# Binder design against phage protein Gp138 N-terminal domain-containing protein

Target sequence: MSKGTQFTEALIRNIKLSLHVAAPAVVKKYDSGAHTADVEPLFMSADSDGNLDEWPLIEDANVLKHVGDLNVGDVVLLNFADRALDEMNGSEKFDPDSTRTHDLTDAFVVGVIE

Starting binder sequence: SYLYMIKRTIEKLKKEKSNNLKFAYMMEIGALIARGEEEEGDKKYDQLWDAMGKVLNEVKPKESNDEIFSRLADAMEKVLNAN

The predicted pose of the binder on its target:
């Protein structure tokens, strides 16, 4: 395999791994007043040498209204939005005004697994 | 030379705000390196492959795309500016 092909494969791999869709996570902190949770994804990622890296803590993830209150230690499912949510205001349509896509910081807690 | 064109493309990459366009500039740089290897005998082309590969193989889950592209630009510039 040529170095150019190796480079292209590595670049594509990095793009795919940076697109977050869904992840299981454990609740580390719950704020009932804000309806937010600090959640730690359960995945680990291997680098090219086989070393495992933990995913970062996600702070202040919005908990969907119907999910209700969470307890520390709950295992939840996260969904990551297509685009940045910073400009979301009720039912108004908005420009995301950001280049973020499928970013860890744009997570919702959508349900309790256990 | 292709090294000069690569340097100019890195400058475009560093100014670009769109991640999709940063990706496109990285693909252009890869194509220029490949052409330079075929038409020129400079050891810097192989060094550029190695520098970019090292960055991409060491990416951590916490790194943003902007951080990754910044490290790629810096690594390539070190190769191009070496005597």
């Amino acid at each position: 395999m040529s170095k150019g092909t190796q480079f292209t494969e590595a670049l594509i791999r990095n793009i795919k791994l940076s697109l977050h869709v869904a992840a299981p996570a454990v609740v580390k902190k719950y704020d009932s007043g804000a309806h937010t949770a600090d959640v730690e994804p359960l995945f680990m990622s291997a680098d090219s040498d086989g070393n495992l890296d933990e995913w970062p803590l996600i702070e202040d993830a919005n908990v969907l209204k119907h999910v209700g209150d969470l307890n520390v230690g709950d295992v939840v499912l996260l969904n990551f939005a297509d685009r940045a949510l910073d400009e979301m205001n009720g039912s108004e349509k908005f420009d995301p005004d950001s280049t973020r896509t499928h970013d860890l910081t744009d997570a919702f807690v959508v349900g309790v697994i256990e | 030379s292709y090294l000069y064109m690569i340097k100019r493309t890195i400058e475009k990459l560093k100014k670009e705000k769109s991640n999709n366009l940063k990706f496109a500039y990285m693909m252009e740089i890869g194509a220029l390196i490949a052409r330079g290897e075929e038409e020129e005998g400079d050891k810097k082309y192989d060094q550029l492959w190695d520098a970019m590969g090292k960055v991409l193989n060491e990416v951590k889950p916490k790194e943003s795309n902007d951080e990754i592209f910044s490290r790629l630009a810096d690594a390539m510039e070190k190769v191009l500016n070496a005597n």

All structures and effects described here are computed predictions, and none has been confirmed by experiment.

## Trial 1: Leu56 to Trp and Lys60 to Asn

In the starting design, which serves as the reference, binder Leu56 rests against target Phe7, Ala10, Leu11 and Asn14, and its backbone hydrogen-bonds to Asn14. Binder Lys60 forms salt bridges with target Asp47 and Asp53. The predicted effect of this variant is to reduce binding relative to the reference.

The variant cannot be placed reliably on the target and is dropped. Tryptophan may be too bulky for the leucine's site, and asparagine lacks the charge to pair with the aspartates, so either could be responsible.

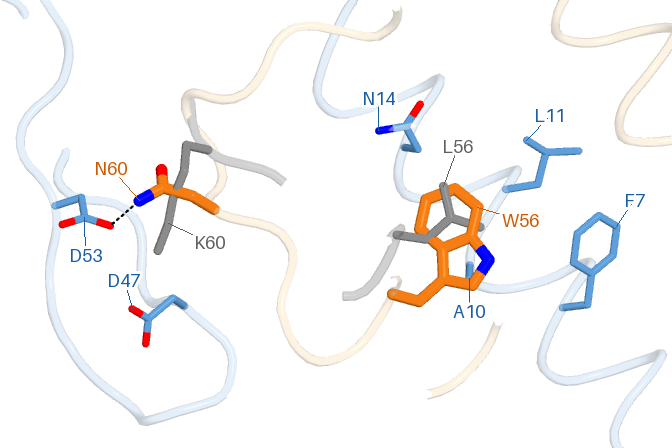
Leu56 to Trp and Lys60 to Asn near target Phe7, Leu11, Asn14, Asp47 and Asp53, with old side chains gray, new ones orange and target residues blue. Here and below, any dashes link polar atoms that lie close in one sampled model; the description keeps to bonds found in a majority of the models.

## Trial 2: Lys17 to Asp and Lys60 to Phe

Both binder lysines lie in loops: Lys17 only grazes target Thr99, while Lys60 pairs with the target's aspartates. When binding is modelled, these mutations hurt it.

No dependable binding position emerges, and the reference stays. An aromatic ring beside acidic residues is a plausible cause, though the charge reversal at 17 may contribute.

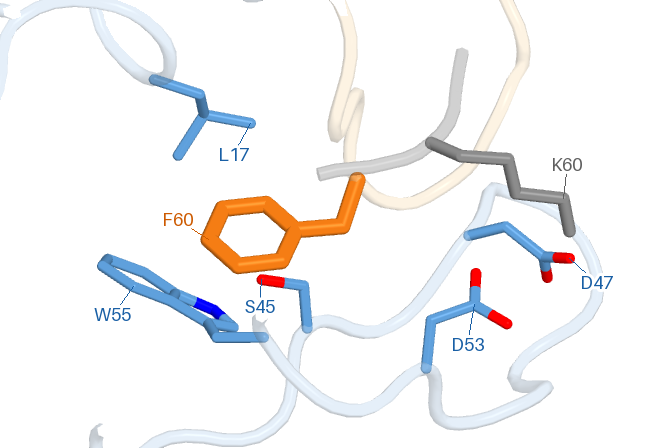
Lys60 to Phe near target Ser45, Asp47, Asp53 and Trp55, with the variant laid onto the reference pose.

## Trial 3: Leu56 to Arg and Asn65 to His

Binder Leu56, in helix 3, covers the patch around target Phe7 and Leu11. Binder Asn65, in helix 4, just reaches target Ser18. The variant is predicted to bind much less strongly than the reference.

Its placement is uncertain, and neither mutation is kept. Burying a charge against a largely nonpolar surface is usually costly, which makes Arg56 the likelier cause.

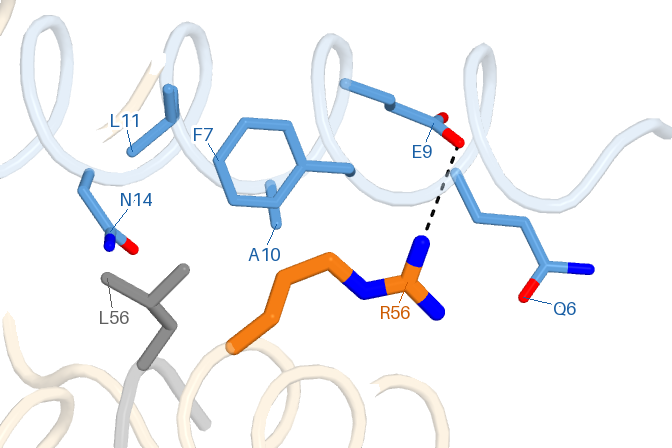
Leu56 to Arg beside target Phe7, Ala10, Leu11 and Asn14.

## Trial 4: Asp46 to Ser and Gly53 to Ile

In binder helix 3, Asp46 forms a salt bridge with target Lys3, and Gly53 makes no consistent contact. The computed effect of the pair is to improve binding, and the variant becomes the reference.

Ser46 trades the salt bridge for a hydrogen bond to Lys3, while Ile53 lies against target Lys3, Gln6 and Phe7. Isoleucine probably fills space that glycine leaves empty and may also steady the helix, although neither mutation is tested alone.

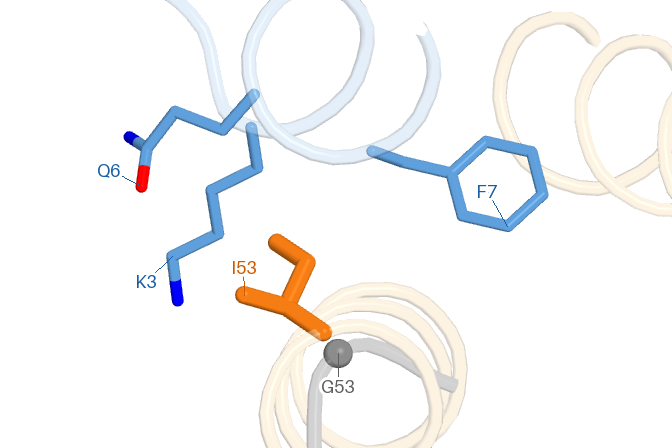
Gly53 to Ile beside target Lys3, Gln6 and Phe7.

## Trial 5: Met52 to Leu and Asn65 to Arg

Binder Met52 touches target Phe7, and binder Asn65 has only a marginal contact with target Ser18. In the prediction, these mutations help binding greatly, and both enter the reference.

Leu52 keeps the Phe7 contact. Arg65 extends along target Ile15, Ser18 and Leu19, hydrogen-bonding to Ser18 and to both the side chain and backbone of Thr101. Nearby, binder Phe23 shifts from target Ile15 to Ile12. Arginine seems suited to this site because its long stem covers nonpolar surface while its tip reaches polar groups, though Leu52 may share in the gain.

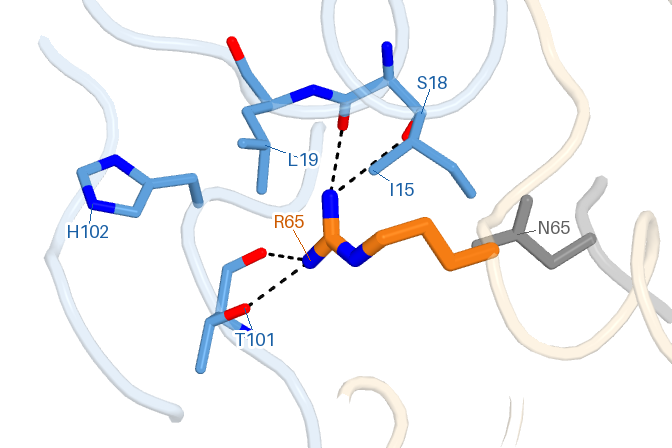
Asn65 to Arg among target Ile15, Ser18, Leu19 and Thr101.

## Trial 6: Glu58 to Ser and Lys62 to Ser

Binder Glu58, in helix 3, has no regular partner on the target, and binder Lys62, in the following loop, leans on target Pro56. The variant is expected to bind more strongly than the reference and replaces it.

Ser58 still makes no consistent contact, and Ser62 still meets Pro56. The contacts do not explain the gain.

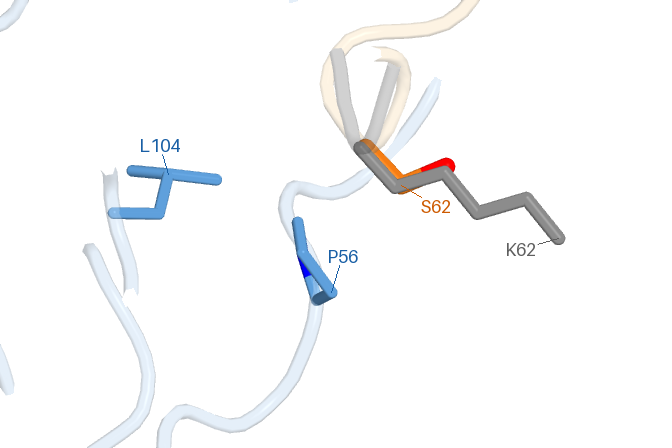
Lys62 to Ser near target Pro56 and Leu104.

## Trial 7: Leu56 to Arg and Arg65 to Asn

Binder Leu56 sits on the target's Phe7 and Leu11 patch, while binder Arg65 contacts target Ile15 and Leu19 and hydrogen-bonds to Ser18 and Thr101. The predicted effect is a large reduction in binding.

The variant has no reliable placement and is discarded. Asparagine is probably too short to replace Arg65, but the starting design docks with Asn65, so the uncertain placement points more toward Arg56, as in trial 3.

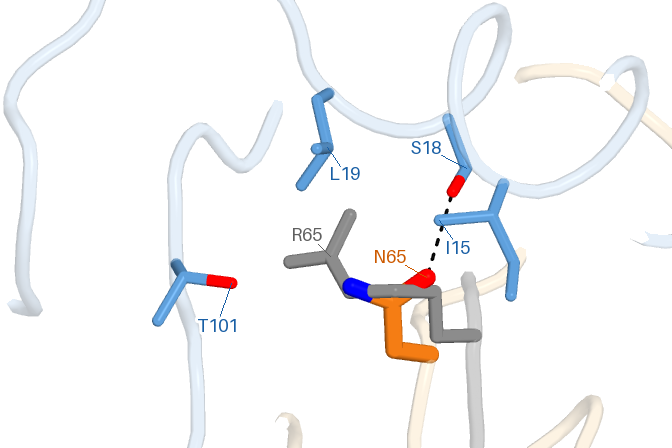
Arg65 to Asn near target Ile15, Ser18, Leu19 and Thr101.

## Trial 8: Lys60 to Met and Leu72 to Phe

In the reference, binder Lys60 forms a salt bridge with target Asp53, and binder Leu72, in helix 4, brushes target Leu11. Modelling indicates that the mutations hurt binding severely, so neither is kept.

Met60 lies against target Ser45, Ala46 and Asp47 without a salt bridge, and Phe72 only skims target Phe7. Binder Leu56 also loses its contact with Leu11. The missing charge may matter, as may crowding of the nonpolar core by the new ring.

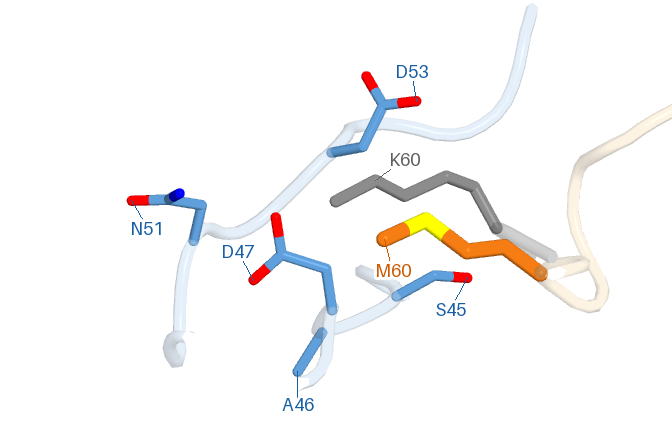
Lys60 to Met near target Ser45, Ala46, Asp47 and Asp53, with the reference binder laid onto the new pose.

## Trial 9: Arg65 to Gly and Leu72 to Phe

Binder Arg65 links helix 4 to target Ser18 and Thr101, and binder Leu72 lies at the edge of target Leu11. This variant is predicted to bind far less strongly than the reference.

No convincing complex is obtained, and the reference stands. Glycine removes the whole arginine side chain and may loosen the helix. Phe72, shared with trial 8, could add to the loss.

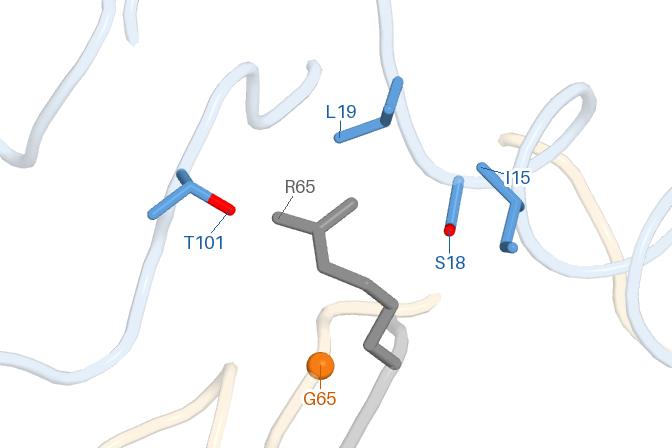
Arg65 to Gly near target Ile15, Ser18, Leu19 and Thr101.

## Trial 10: Leu52 to Gln and Leu56 to Ile

Both binder leucines contact target Phe7, and Leu56 also meets Ala10, Leu11 and Asn14. The computed effect is a sharp reduction in binding, and the variant is set aside.

Gln52 and Ile56 retain the same side-chain neighbours, but the backbone hydrogen bond from position 56 to Asn14 disappears. Isoleucine branches close to the backbone and may disturb that geometry, while polar glutamine is probably a poorer partner for Phe7.

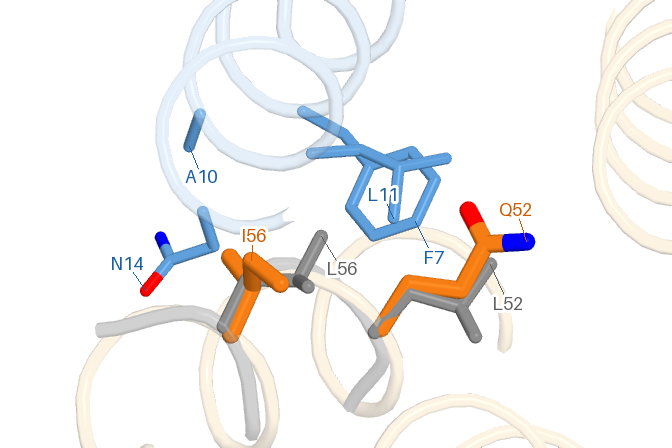
Leu52 to Gln and Leu56 to Ile against target Phe7, Ala10, Leu11 and Asn14.

## Trial 11: Ser62 to Phe and Ser64 to Ala

In the binder loop before helix 4, Ser62 touches target Pro56 and Ser64 grazes target Asp103. In the model, these mutations hurt binding, so both serines stay.

Phe62 reaches target Trp55 as well as Pro56, and Ala64 makes no lasting contact. Binder Asn57 loses target Ser48, and binder Pro61 loses target Asp53. The ring may gain its contact at the cost of displacing the loop.

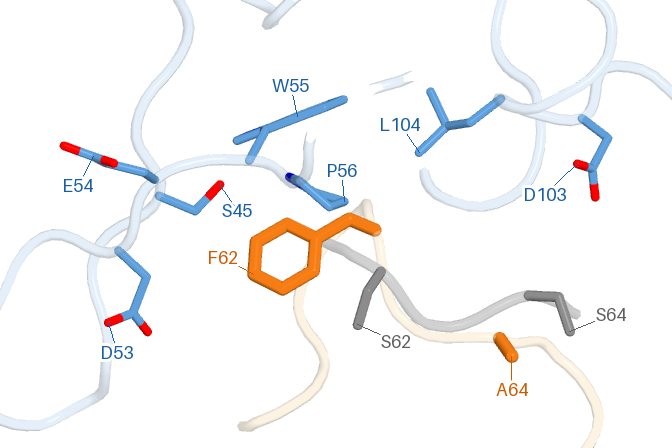
Ser62 to Phe and Ser64 to Ala near target Trp55, Pro56, Asp103 and Leu104.

## Trial 12: Gly30 to Ala and Asp50 to Thr

Binder Gly30, in helix 2, is just within reach of target Phe7, and binder Asp50 forms a salt bridge with target Lys3. The variant is expected to bind much less strongly than the reference and is not carried forward.

Ala30 presses against Phe7, while Thr50 has no stable partner. Binder Glu37 picks up a salt bridge to Lys3, but binder Trp49 loses target Gly4 and binder Ile53 loses Lys3. Either the lost charge or the added methyl group may unseat this end of the target helix.

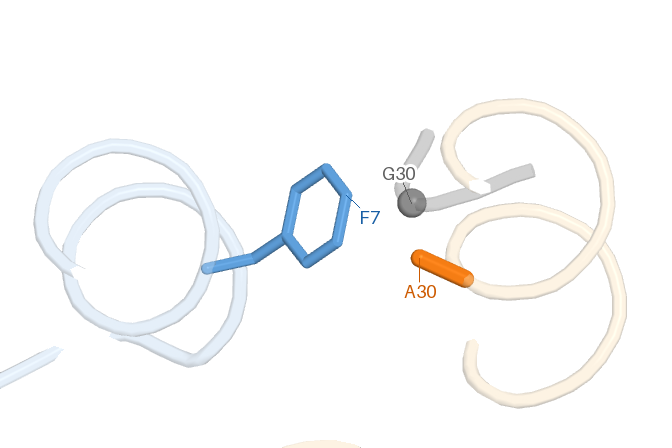
Gly30 to Ala beside target Phe7.

## Trial 13: Pro61 to Thr and Arg65 to Lys

Binder Pro61 rests on target Asp53 and Trp55, and binder Arg65 hydrogen-bonds to target Ser18 and Thr101. The predicted effect is to reduce binding greatly, leaving the reference unchanged.

Thr61 keeps Trp55 and hydrogen-bonds to target Ser45, but neighbouring Lys60 loses its salt bridge. Lys65 makes only faint contact with Ser18 and Thr101. Positive charge alone appears not to reproduce arginine's hydrogen bonds, and removing proline may also relax the loop.

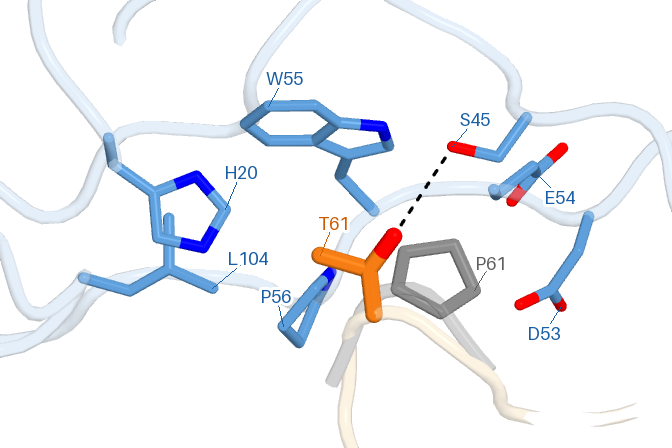
Pro61 to Thr near target Ser45, Asp53, Trp55 and Pro56.

## Trial 14: Leu56 to Ile and Ile68 to Leu

Binder Leu56 combines nonpolar contacts with a backbone hydrogen bond to target Asn14, while binder Ile68 lightly touches target Asn14 and Ser18. The calculation suggests that the pair hurts binding badly, and it is dropped.

Leu68 is still peripheral, now near Leu11 and Asn14. As in trial 10, Ile56 keeps the side-chain contacts but loses the hydrogen bond. The repeat suggests that shape matters here, although Ile56 is never tested alone.

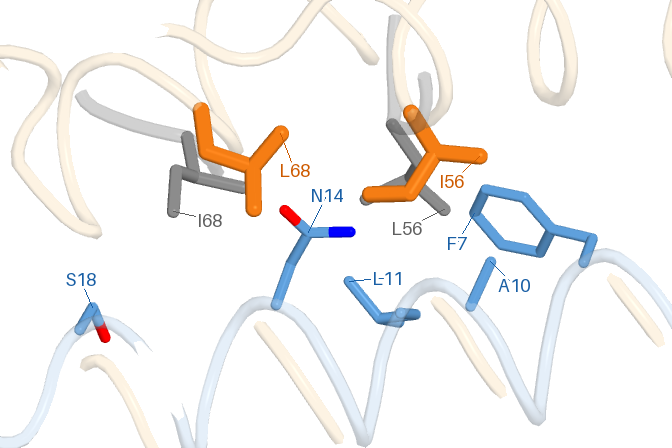
Leu56 to Ile and Ile68 to Leu near target Phe7, Leu11, Asn14 and Ser18.

## Trial 15: Val59 to Ile and Arg65 to Leu

Binder Val59 lies against target Asn14, and binder Arg65 spans target Ile15, Ser18, Leu19 and Thr101. The variant is predicted to bind far less strongly than the reference, which is retained.

Ile59 preserves the Asn14 contact. Leu65 touches Ile15 and Ser18 but forms no hydrogen bonds, and binder Phe69 loses Ile15. Nonpolar bulk seems to replace only part of what arginine supplies.

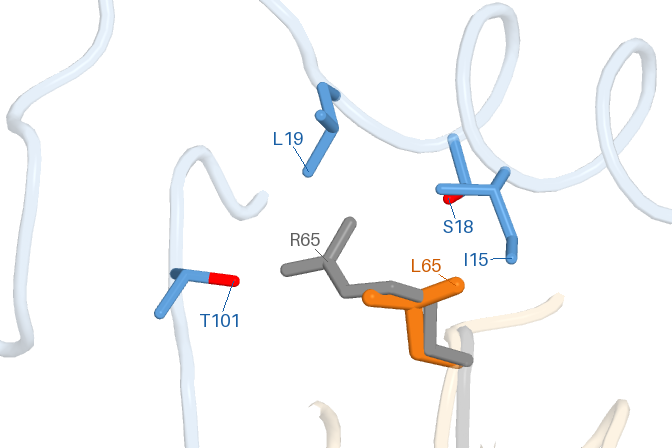
Arg65 to Leu near target Ile15, Ser18, Leu19 and Thr101.

## Trial 16: Leu56 to Ala and Leu72 to Met

Binder Leu56 covers target Phe7, Ala10, Leu11 and Asn14, while binder Leu72 only approaches Leu11. The modelled effect is a large reduction in binding, and neither mutation is kept.

Ala56 holds the backbone hydrogen bond to Asn14 but loses the side-chain contacts. Met72 settles against Phe7 and Leu11, evidently without making up the difference. The hydrogen bond alone therefore seems insufficient at position 56.

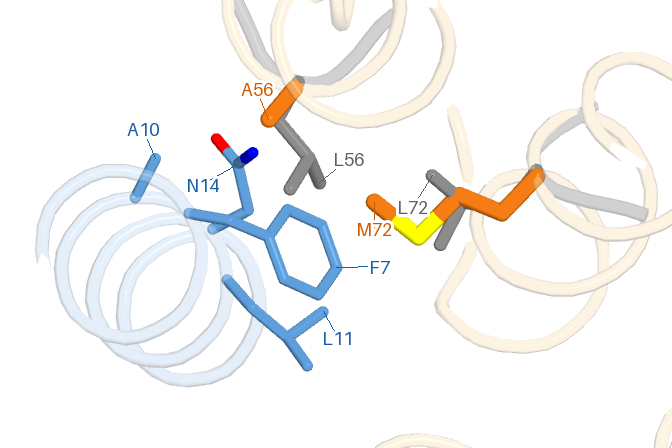
Leu56 to Ala and Leu72 to Met near target Phe7, Ala10, Leu11 and Asn14.

## The best design

The best design comes from trial 6 and carries Asp46 to Ser, Met52 to Leu, Gly53 to Ile, Glu58 to Ser, Lys62 to Ser and Asn65 to Arg. It is predicted to bind far better than the starting design, with a confidently modelled interface.

Final binder sequence: SYLYMIKRTIEKLKKEKSNNLKFAYMMEIGALIARGEEEEGDKKYSQLWDALIKVLNSVKPSESRDEIFSRLADAMEKVLNAN

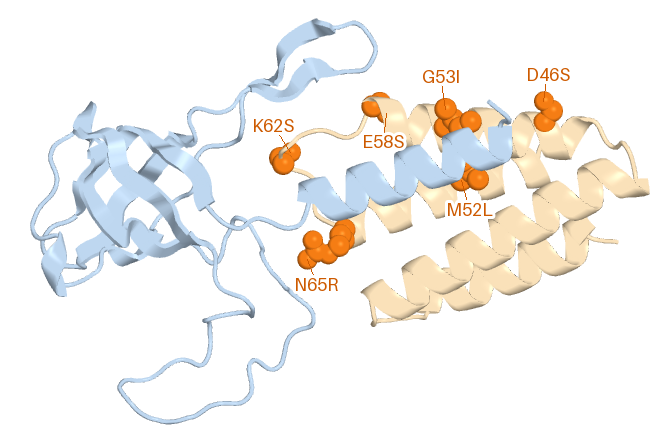
The final complex, with the target pale blue, the binder pale orange and side chains that differ from the start as orange spheres.

## What the target wants from a binder

The predictions favor close nonpolar coverage of the target's N-terminal helix, especially Phe7 and Leu11. Binder Phe23, Met26, Trp49, Leu52, Ile53 and Leu56 supply it, with Phe69 on target Ile15. Position 56 appears to need leucine, which fills the site while allowing the backbone hydrogen bond to target Asn14. Every variant with a larger, smaller, charged or differently branched residue there fares worse.

Around this core, the predictions favor arginine at binder position 65, long enough to cross target Ile15 and Leu19 and hydrogen-bond to Ser18 and Thr101. They also favor complementary charges, with binder Asp50 facing target Lys3 and binder Lys60 facing target Asp53. The binder loop does best with Pro61 against target Trp55 and a small serine at 62.

The changes to avoid are replacing Leu56 or Arg65, removing those two salt bridges, placing a polar side chain at 52, and adding aromatic bulk at 62 or 72. Because every trial changes two residues, these preferences are inferences, best supported at positions 56, 60 and 65, where several substitutions agree.